The target is a DUF6036 family nucleotidyltransferase from Bacteroidota.

Target sequence: MILKNENFRQEEFNRRVEMEYLGKSVYLVTVEDLLISKLIWIQVLQSAIQIQDIKNLAELDTLDWEYINKWVKELKLATFNLF

Starting antibody Fv, numbered sequentially along each chain: VH: EVQLQQSGAELVRPGSSVKISCKGSGYGFELSAINWVKQRPGQGLEWIGQIDMFDGKTNYNGKFKGKATLTADKSSSTAYMQLSSLTSEDSAVYFCASPSDYSQRIMGFWGQGTSVTVSS VL: DIVLTQSPASLTVSLGQRATISCRASESVIRRGLDQMHWYQQKPGQPPKLLIYRASDLASGIPARFSGSGSRTDFTLTINPVEADDVATYYCQQGSSFPLTFGGGTKLEIK

Backbone model:
């Protein structure tokens, strides 16, 4: 039996973007996965900073909403009216 | 369950202002965008605008810019709508509504309505 | 502004029949991957009540004889079978762009 949150964390890890910064390889989570991760966090603790970050991320024009909506549904996340 | 209680009916004179309130209770109200809707007797529904209870950001229907002013008081869980320079065209029932399913643009829970009558 | 056109303006049906109400949007109502079309019931002297959201999702406490369908610009509310309690005016509402807009309403009556 696979926990649904663990499946997301595995997919988040696999979707990280490698890029070069100051001559070193760094890995960045996608903006979609960042939004989902922050949404997971506020299920437990609803901090003003995280709430504002989710609102700001949701205003980006380039988001893959099909992907985000999939994980919101699969993880049964409350969105707190943020998007 | 979210409950919205609006202030009582208003009978006012042309040219005056009125401020109606929408007090919320229940889970999630402080993160809601509160919508305001006008309905004249025997007529349909007209969206006035919304106010985000968390950050105070407003969005107005252009038809109501200068007529309606939306404000919020987080500490009392109350949204307000002020209508200014009242005319007979402003005589209507005004509803507040809060989201359902965590979408700011779905009106899942409605107040009972506030009747405003502008008479000379 | 997105204009929503409901048809018919009024509808008379017999108990137990199917009622079908149409809502057409002047442009697509997809926002963030979902059809932002919502349906409300309003009985005289009462506030509107949410029936269907995002085209086809049934709101909490609403009987399954209410259903919604459609996508992008063309949407339908179906009541099957119609019961006496369904006498009301029905409104569609789009949530895809500001200003939020409503259809003109459809009055349902029982024959």
């Amino acid at each position: 039996m696979i926990l649904k949150n663990e499946n997301f964390r595995q997919e988040e890890f696999n979707r990280r973007v490698e890029m070069e910064y100051l001559g070193k390889s760094v890995y960045l989570v996608t903006v979609e996965d960042l939004l989902i991760s922050k949404l997971i966090w506020i299920q437990v603790l609803q901090s003003a900073i995280q709430i504002q970050d989710i609102k700001n991320l949701a205003e980006l024009d380039t988001l893959d909403w099909e992907y985000i909506n999939k994980w919101v549904k699969e993880l049964k996340l409350a969105t707190f009216n943020l998007f | 369950e979210v409950q919205l209680q609006q202030s009582g009916a208003e009978l006012v004179r042309p040219g005056s202002s009125v401020k109606i309130s929408c007090k919320g209770s229940g889970y999630g109200f402080e993160l809601s965008a509160i919508n305001w809707v006008k309905q004249r007797p025997g007529q349909g529904l007209e969206w006035i605008g919304q106010i985000d209870m968390f950050d105070g950001k407003t969005n107005y229907n252009g038809k109501f810019k200068g007529k309606a002013t939306l404000t919020a008081d987080k500490s009392s869980s109350t949204a307000y709508m002020q209508l200014s320079s009242l005319t007979s065209e402003d005589s209507a029932v005004y509803f507040c509504a809060s989201p359902s399913d965590y979408s700011q643009r779905i009106m899942g829970f409605w107040g009972q309505g506030t009747s405003v009558t502008v008479s000379s | 502004d997105i204009v929503l056109t409901q048809s018919p303006a009024s509808l008379t049906v017999s108990l137990g029949q199917r009622a079908t109400i149409s809502c057409r949007a002047s442009e697509s109502v997809i926002r963030r991957g979902l059809d932002q079309m919502h349906w409300y019931q309003q009985k005289p002297g009462q506030p509107p009540k949410l029936l269907i959201y995002r085209a086809s999702d049934l709101a909490s406490g609403i009987p399954a004889r209410f259903s919604g369908s459609g996508s992008r610009t063309d949407f339908t509310l179906t009541i099957n079978p119609v019961e006496a309690d369904d006498v009301a005016t029905y409104y569609c509402q789009q949530g895809s762009s500001f200003p939020l807009t409503f259809g003109g309403g459809t009055k349902l009556e029982i024959k």

All structures and binding outcomes here are computer predictions, not measurements.

The first variant combines H:Q104L in CDR-H3 with L:R32L in CDR-L1 and comes out behind the starting design in the prediction. (H: and L: mark the heavy and light chains; target residues have no prefix.) H:Q104 lies against N81 and hydrogen-bonds to its backbone, while L:R32 forms a salt bridge with E59, hydrogen-bonds to the A58 backbone and rests on A58 and W65. Leucine side chains cannot make these polar contacts, and the model cannot place the variant reliably. The starting design stays the template, the best design so far, on which each variant is built and against which it is judged.

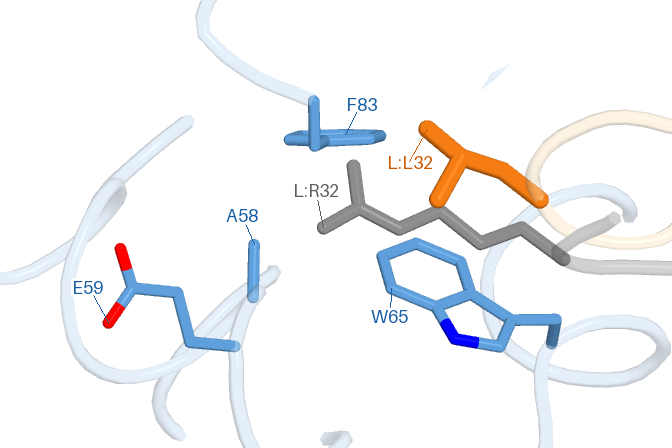
L:R32L beside A58, E59, W65 and F83, with the old side chain in gray, the new one in orange and target residues in blue. The close-ups each come from a single predicted structure, whose polar contacts are dashed; the discussion ignores those that don't recur across predictions.

Pairing H:F54Q in CDR-H2 with L:R32L lowers predicted affinity. The H:F54 ring covers A48, I51 and K55 on a target helix, a largely nonpolar patch that probably suits glutamine less well. No dependable pose emerges, and with the arginine also gone, neither mutation can be singled out.

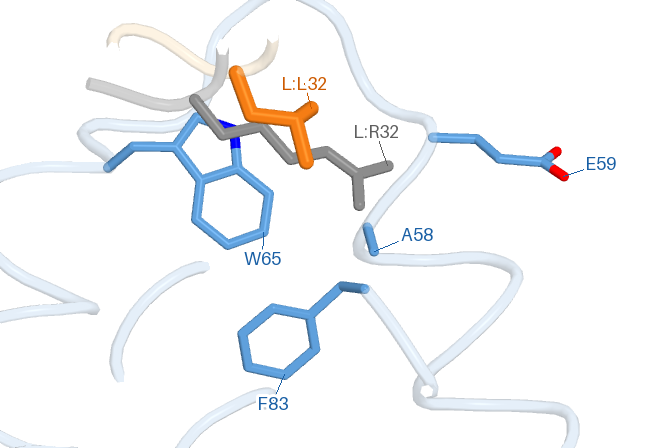
L:R32L with target residues A58, E59, W65 and F83.

With H:D55G in CDR-H2 and L:G33P in CDR-L1, the antibody is less likely to bind, by the model. Glycine cannot keep the salt bridge from H:D55 to K55. L:G33 only grazes W65 and N69, but proline could constrain the loop next to L:R32. Both explanations are inferences, since the variant's placement is uncertain.

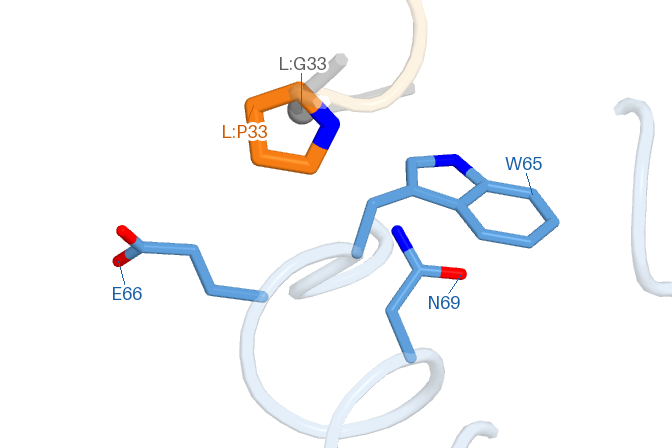
L:G33P near W65, E66 and N69.

The adjacent CDR-L1 mutations L:G33V and L:L34H are together predicted to be damaging. In the template, L:L34 sits against N69. A branched valine may restrict the loop, and histidine may fit less well than leucine, but the model offers no trustworthy new contacts to check.

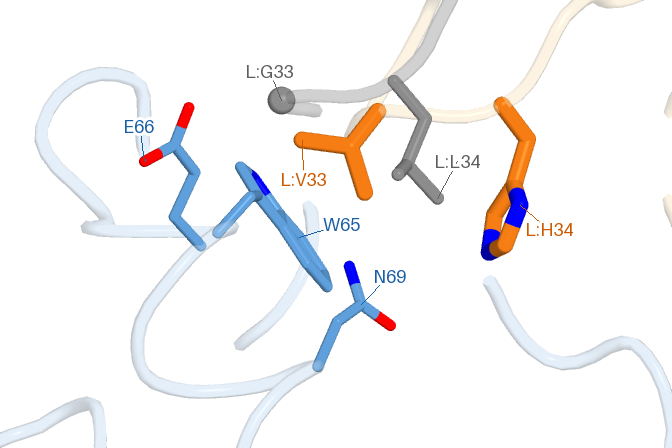
L:G33V and L:L34H alongside W65, E66 and N69.

When H:S32K in CDR-H1 joins H:D52S in CDR-H2, predicted affinity falls. H:S32 hydrogen-bonds to N81, and H:D52 forms a salt bridge with K55. Removing an acid and adding a lysine plausibly makes these loops a poorer match for the positive K55, though the resulting complex is poorly defined.

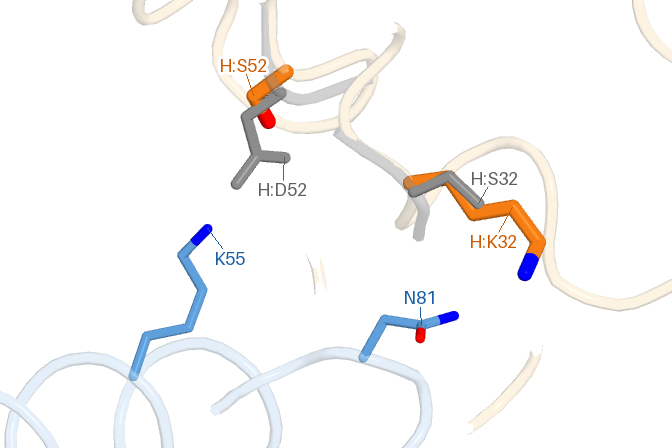
H:D52S and H:S32K with K55 and N81.

A variant carrying L:R32N and L:L34Q trails the template in the prediction. Asparagine has neither the reach nor the charge that arginine brings to E59, and glutamine puts a polar group where leucine meets N69. The model settles on no clear pose, and either change could be responsible.

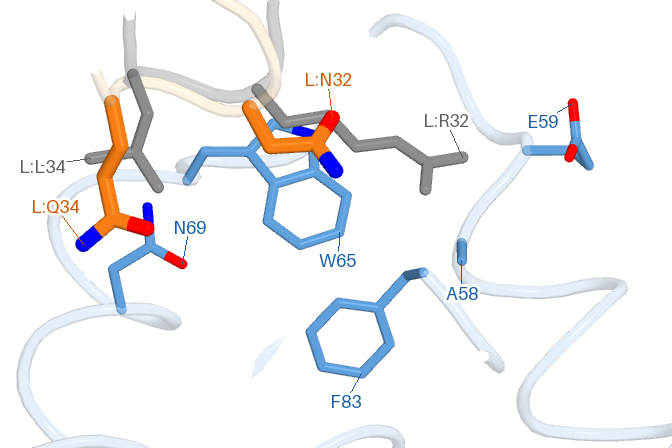
L:R32N and L:L34Q among A58, E59, W65, N69 and F83.

H:F54D with H:D55Q makes binding less likely, by the model. The pair shifts the negative charge along CDR-H2 by one position and removes the ring that lies on A48, I51 and K55. An acid at H:54 apparently does not make up for the original packing and salt bridge, although the new geometry is unresolved.

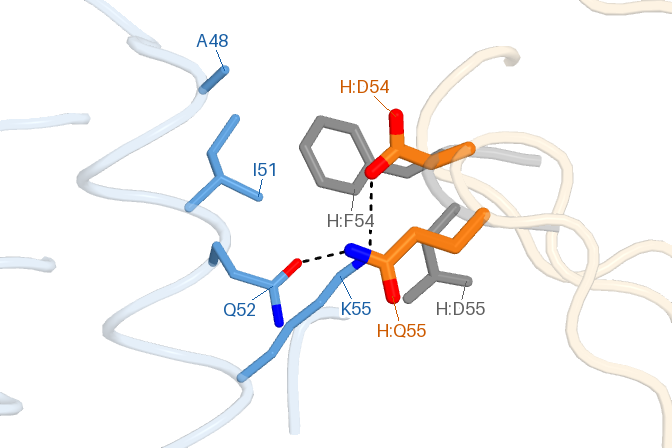
H:F54D and H:D55Q facing A48, I51, Q52 and K55.

The combination of H:F54E and L:L34K is predicted to be damaging. Both swap nonpolar packing side chains for charged ones, and the variant has no reliable placement. Glutamate could in principle pair with K55, but it is probably a poor cover for A48 and I51, and lysine may not reproduce leucine's fit against N69.

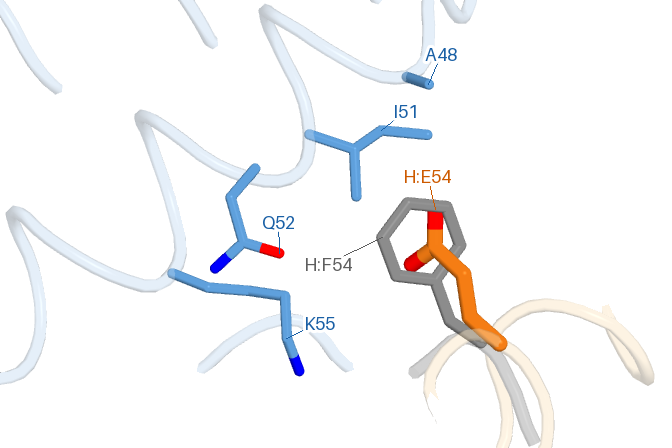
H:F54E near A48, I51, Q52 and K55, with the variant laid onto the template's pose.

H:L31F in CDR-H1 and H:Q104T are predicted to be tolerated, leaving the variant about level with the template. Leucine at H:31 contacts I51 and F80, whereas phenylalanine contacts Q46 and I51. Threonine still rests on N81 but loses glutamine's hydrogen bond to its backbone. That bond seems dispensable here, unless the phenylalanine offsets its loss. Neither mutation is carried forward.

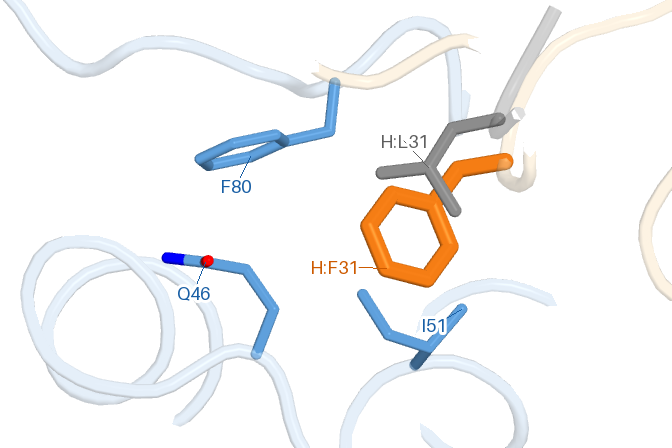
H:L31F with Q46, I51 and F80.

After H:F54N and the CDR-H3 mutation H:Y102R, predicted affinity drops. H:Y102 hydrogen-bonds to N81 through its backbone, which arginine could also do. That makes the lost H:F54 ring the simpler explanation, but without a credible pose the added charge cannot be ruled out.

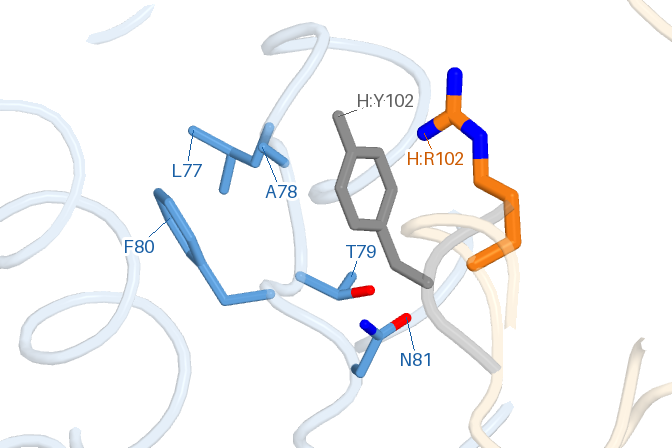
H:Y102R beside target residues L77, A78, T79, F80 and N81.

The variant with H:L31I and H:D55F comes out behind in the prediction. Phenylalanine cannot form the salt bridge to K55, and isoleucine moves the branch point of the side chain that meets I51 and F80. Lost charge pairing is a plausible cause, though the model leaves the new contacts uncertain.

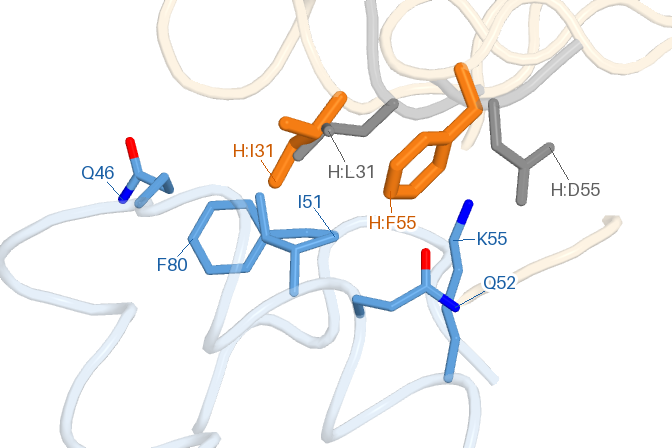
H:L31I and H:D55F with Q46, I51, Q52, K55 and F80.

H:F54Y and H:Y102F, which add one hydroxyl and remove another, leave the antibody less likely to bind, by the model. The template's contacts do not readily explain this, since both rings remain and H:Y102 bonds to N81 through its backbone. Even so, no convincing pose is found.

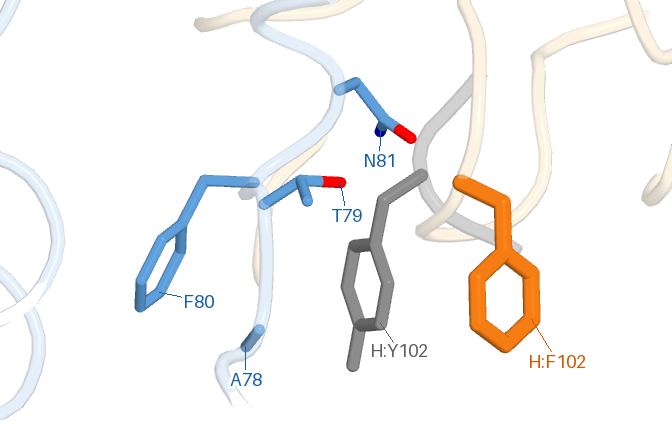
H:Y102F next to A78, T79, F80 and N81.

With H:P99T and H:D101Y, both in CDR-H3, predicted affinity rises sharply. Threonine lies against N81 as proline does. Where H:D101 only brushes T79, H:Y101 rests on F80 and makes backbone-to-backbone hydrogen bonds with T79 and F80. Elsewhere, H:Y27 gains a hydrogen bond to the Q43 backbone, H:D52 gains one to N81, and H:L31 reaches Q46. The bond from H:Y102 to N81 and the packing of L:R32 against A58 are lost.

An aromatic ring probably suits F80 better than an acid does, and removing proline may let CDR-H3 line up with the target's loop. Neither mutation is tested alone, so the credit belongs to the pair. This variant becomes the template.

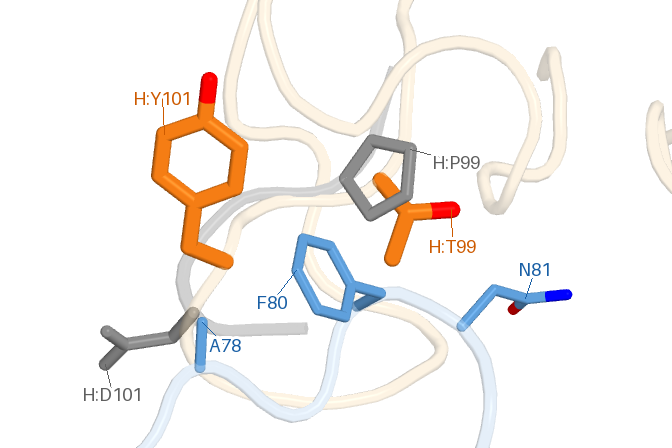
H:D101Y and H:P99T near A78, F80 and N81, with the old binder laid onto the new pose.

Adding H:G28E in CDR-H1 and H:F54L is predicted to be severely damaging. H:G28 makes only glancing contact with F80, so glutamate may crowd that spot or bring charge too near the ring. Leucine is nonpolar but may not cover A48, I51 and K55 as phenylalanine does. The model cannot dock the variant with confidence, and the template stands.

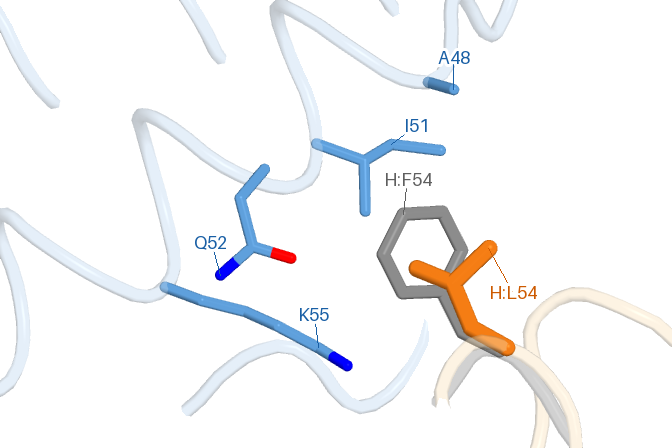
H:F54L opposite A48, I51, Q52 and K55.

H:K57N in CDR-H2, together with L:G33E, comes out ahead in the prediction. L:G33 merely skims N69, whereas glutamate lies against W65, with no salt bridge seen. Neither residue at H:57 makes a steady target contact, though removing a positive charge from the loop facing K55 might help indirectly. New backbone-to-backbone hydrogen bonds join H:L31 to N81 and H:Q104 to F83, while H:S103 loses its backbone bond to T79. The mutations' effects cannot be separated, and both pass into the template.

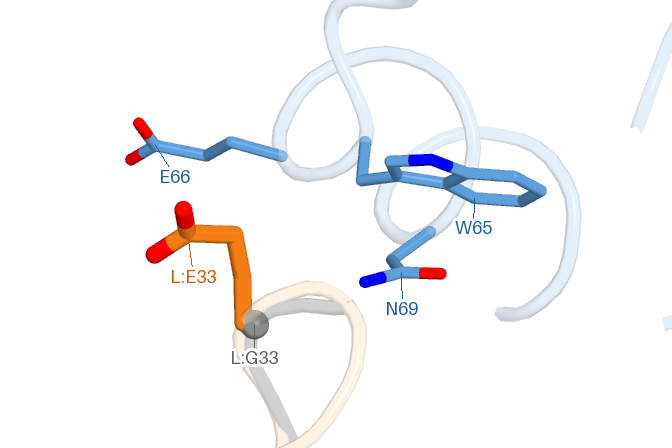
L:G33E with W65, E66 and N69.

On introducing H:L31H and the CDR-H3 mutation H:S103K, predicted affinity falls steeply. Histidine keeps leucine's contacts with Q46 and F80 but loses I51 and the backbone bond to N81. H:S103 hydrogen-bonds to the F83 backbone, whereas lysine hardly reaches T79 and N81. H:Y27 also lets go of Q43 and F80, and H:D52 of N81. A new backbone bond from H:Y101 to N81 and contact between H:Y102 and A78 evidently do not compensate. Either a polar ring near I51 or a long charged side chain in CDR-H3 could unsettle the interface, and neither is kept.

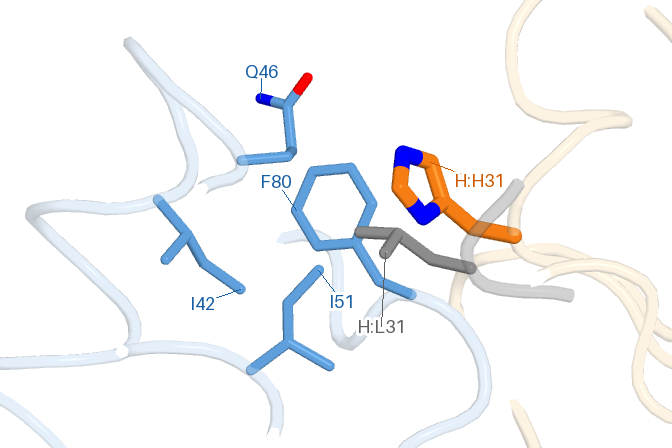
H:L31H among I42, Q46, I51 and F80.

The best design overall carries H:K57N, H:P99T, H:D101Y and L:G33E. It comes out far ahead of the start in the prediction, with a confidently modelled interface.

Final sequence: VH: EVQLQQSGAELVRPGSSVKISCKGSGYGFELSAINWVKQRPGQGLEWIGQIDMFDGNTNYNGKFKGKATLTADKSSSTAYMQLSSLTSEDSAVYFCASTSYYSQRIMGFWGQGTSVTVSS VL: DIVLTQSPASLTVSLGQRATISCRASESVIRRELDQMHWYQQKPGQPPKLLIYRASDLASGIPARFSGSGSRTDFTLTINPVEADDVATYYCQQGSSFPLTFGGGTKLEIK

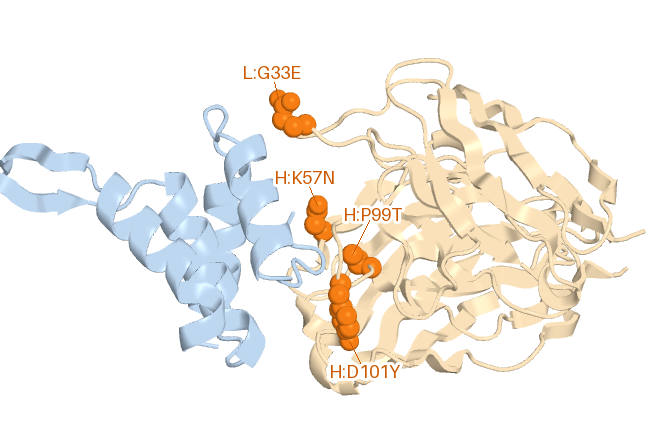
The whole final complex, with the target in pale blue, the binder in pale orange and side chains that differ from the start as orange spheres.

The predictions favor a binder whose CDR-H3 follows the target's loop from T79 to F83. H:Y101 through H:Q104 hold this stretch with hydrogen bonds that involve backbone atoms, and the largest gain comes with tyrosine at H:101 against F80 together with threonine at H:99 against N81. In CDR-H1, H:Y27 also meets F80, and a hydrophobic residue at H:31, leucine or possibly phenylalanine, maintains contact with I51.

Around K55, the model prefers phenylalanine at H:54 flanked by acids at H:52 and H:55. On the light chain, it favors arginine at L:32 for E59 and W65 and leucine at L:34 for N69, with glutamate at L:33 against W65 when accompanied by H:K57N.

Every variant that replaces H:F54, even with tyrosine or leucine, fares worse in the prediction, as does every one that replaces H:D52, H:D55, L:R32 or L:L34. These changes are best avoided, along with H:L31H plus H:S103K, although all mutations are tried in pairs and each single-position preference remains an inference.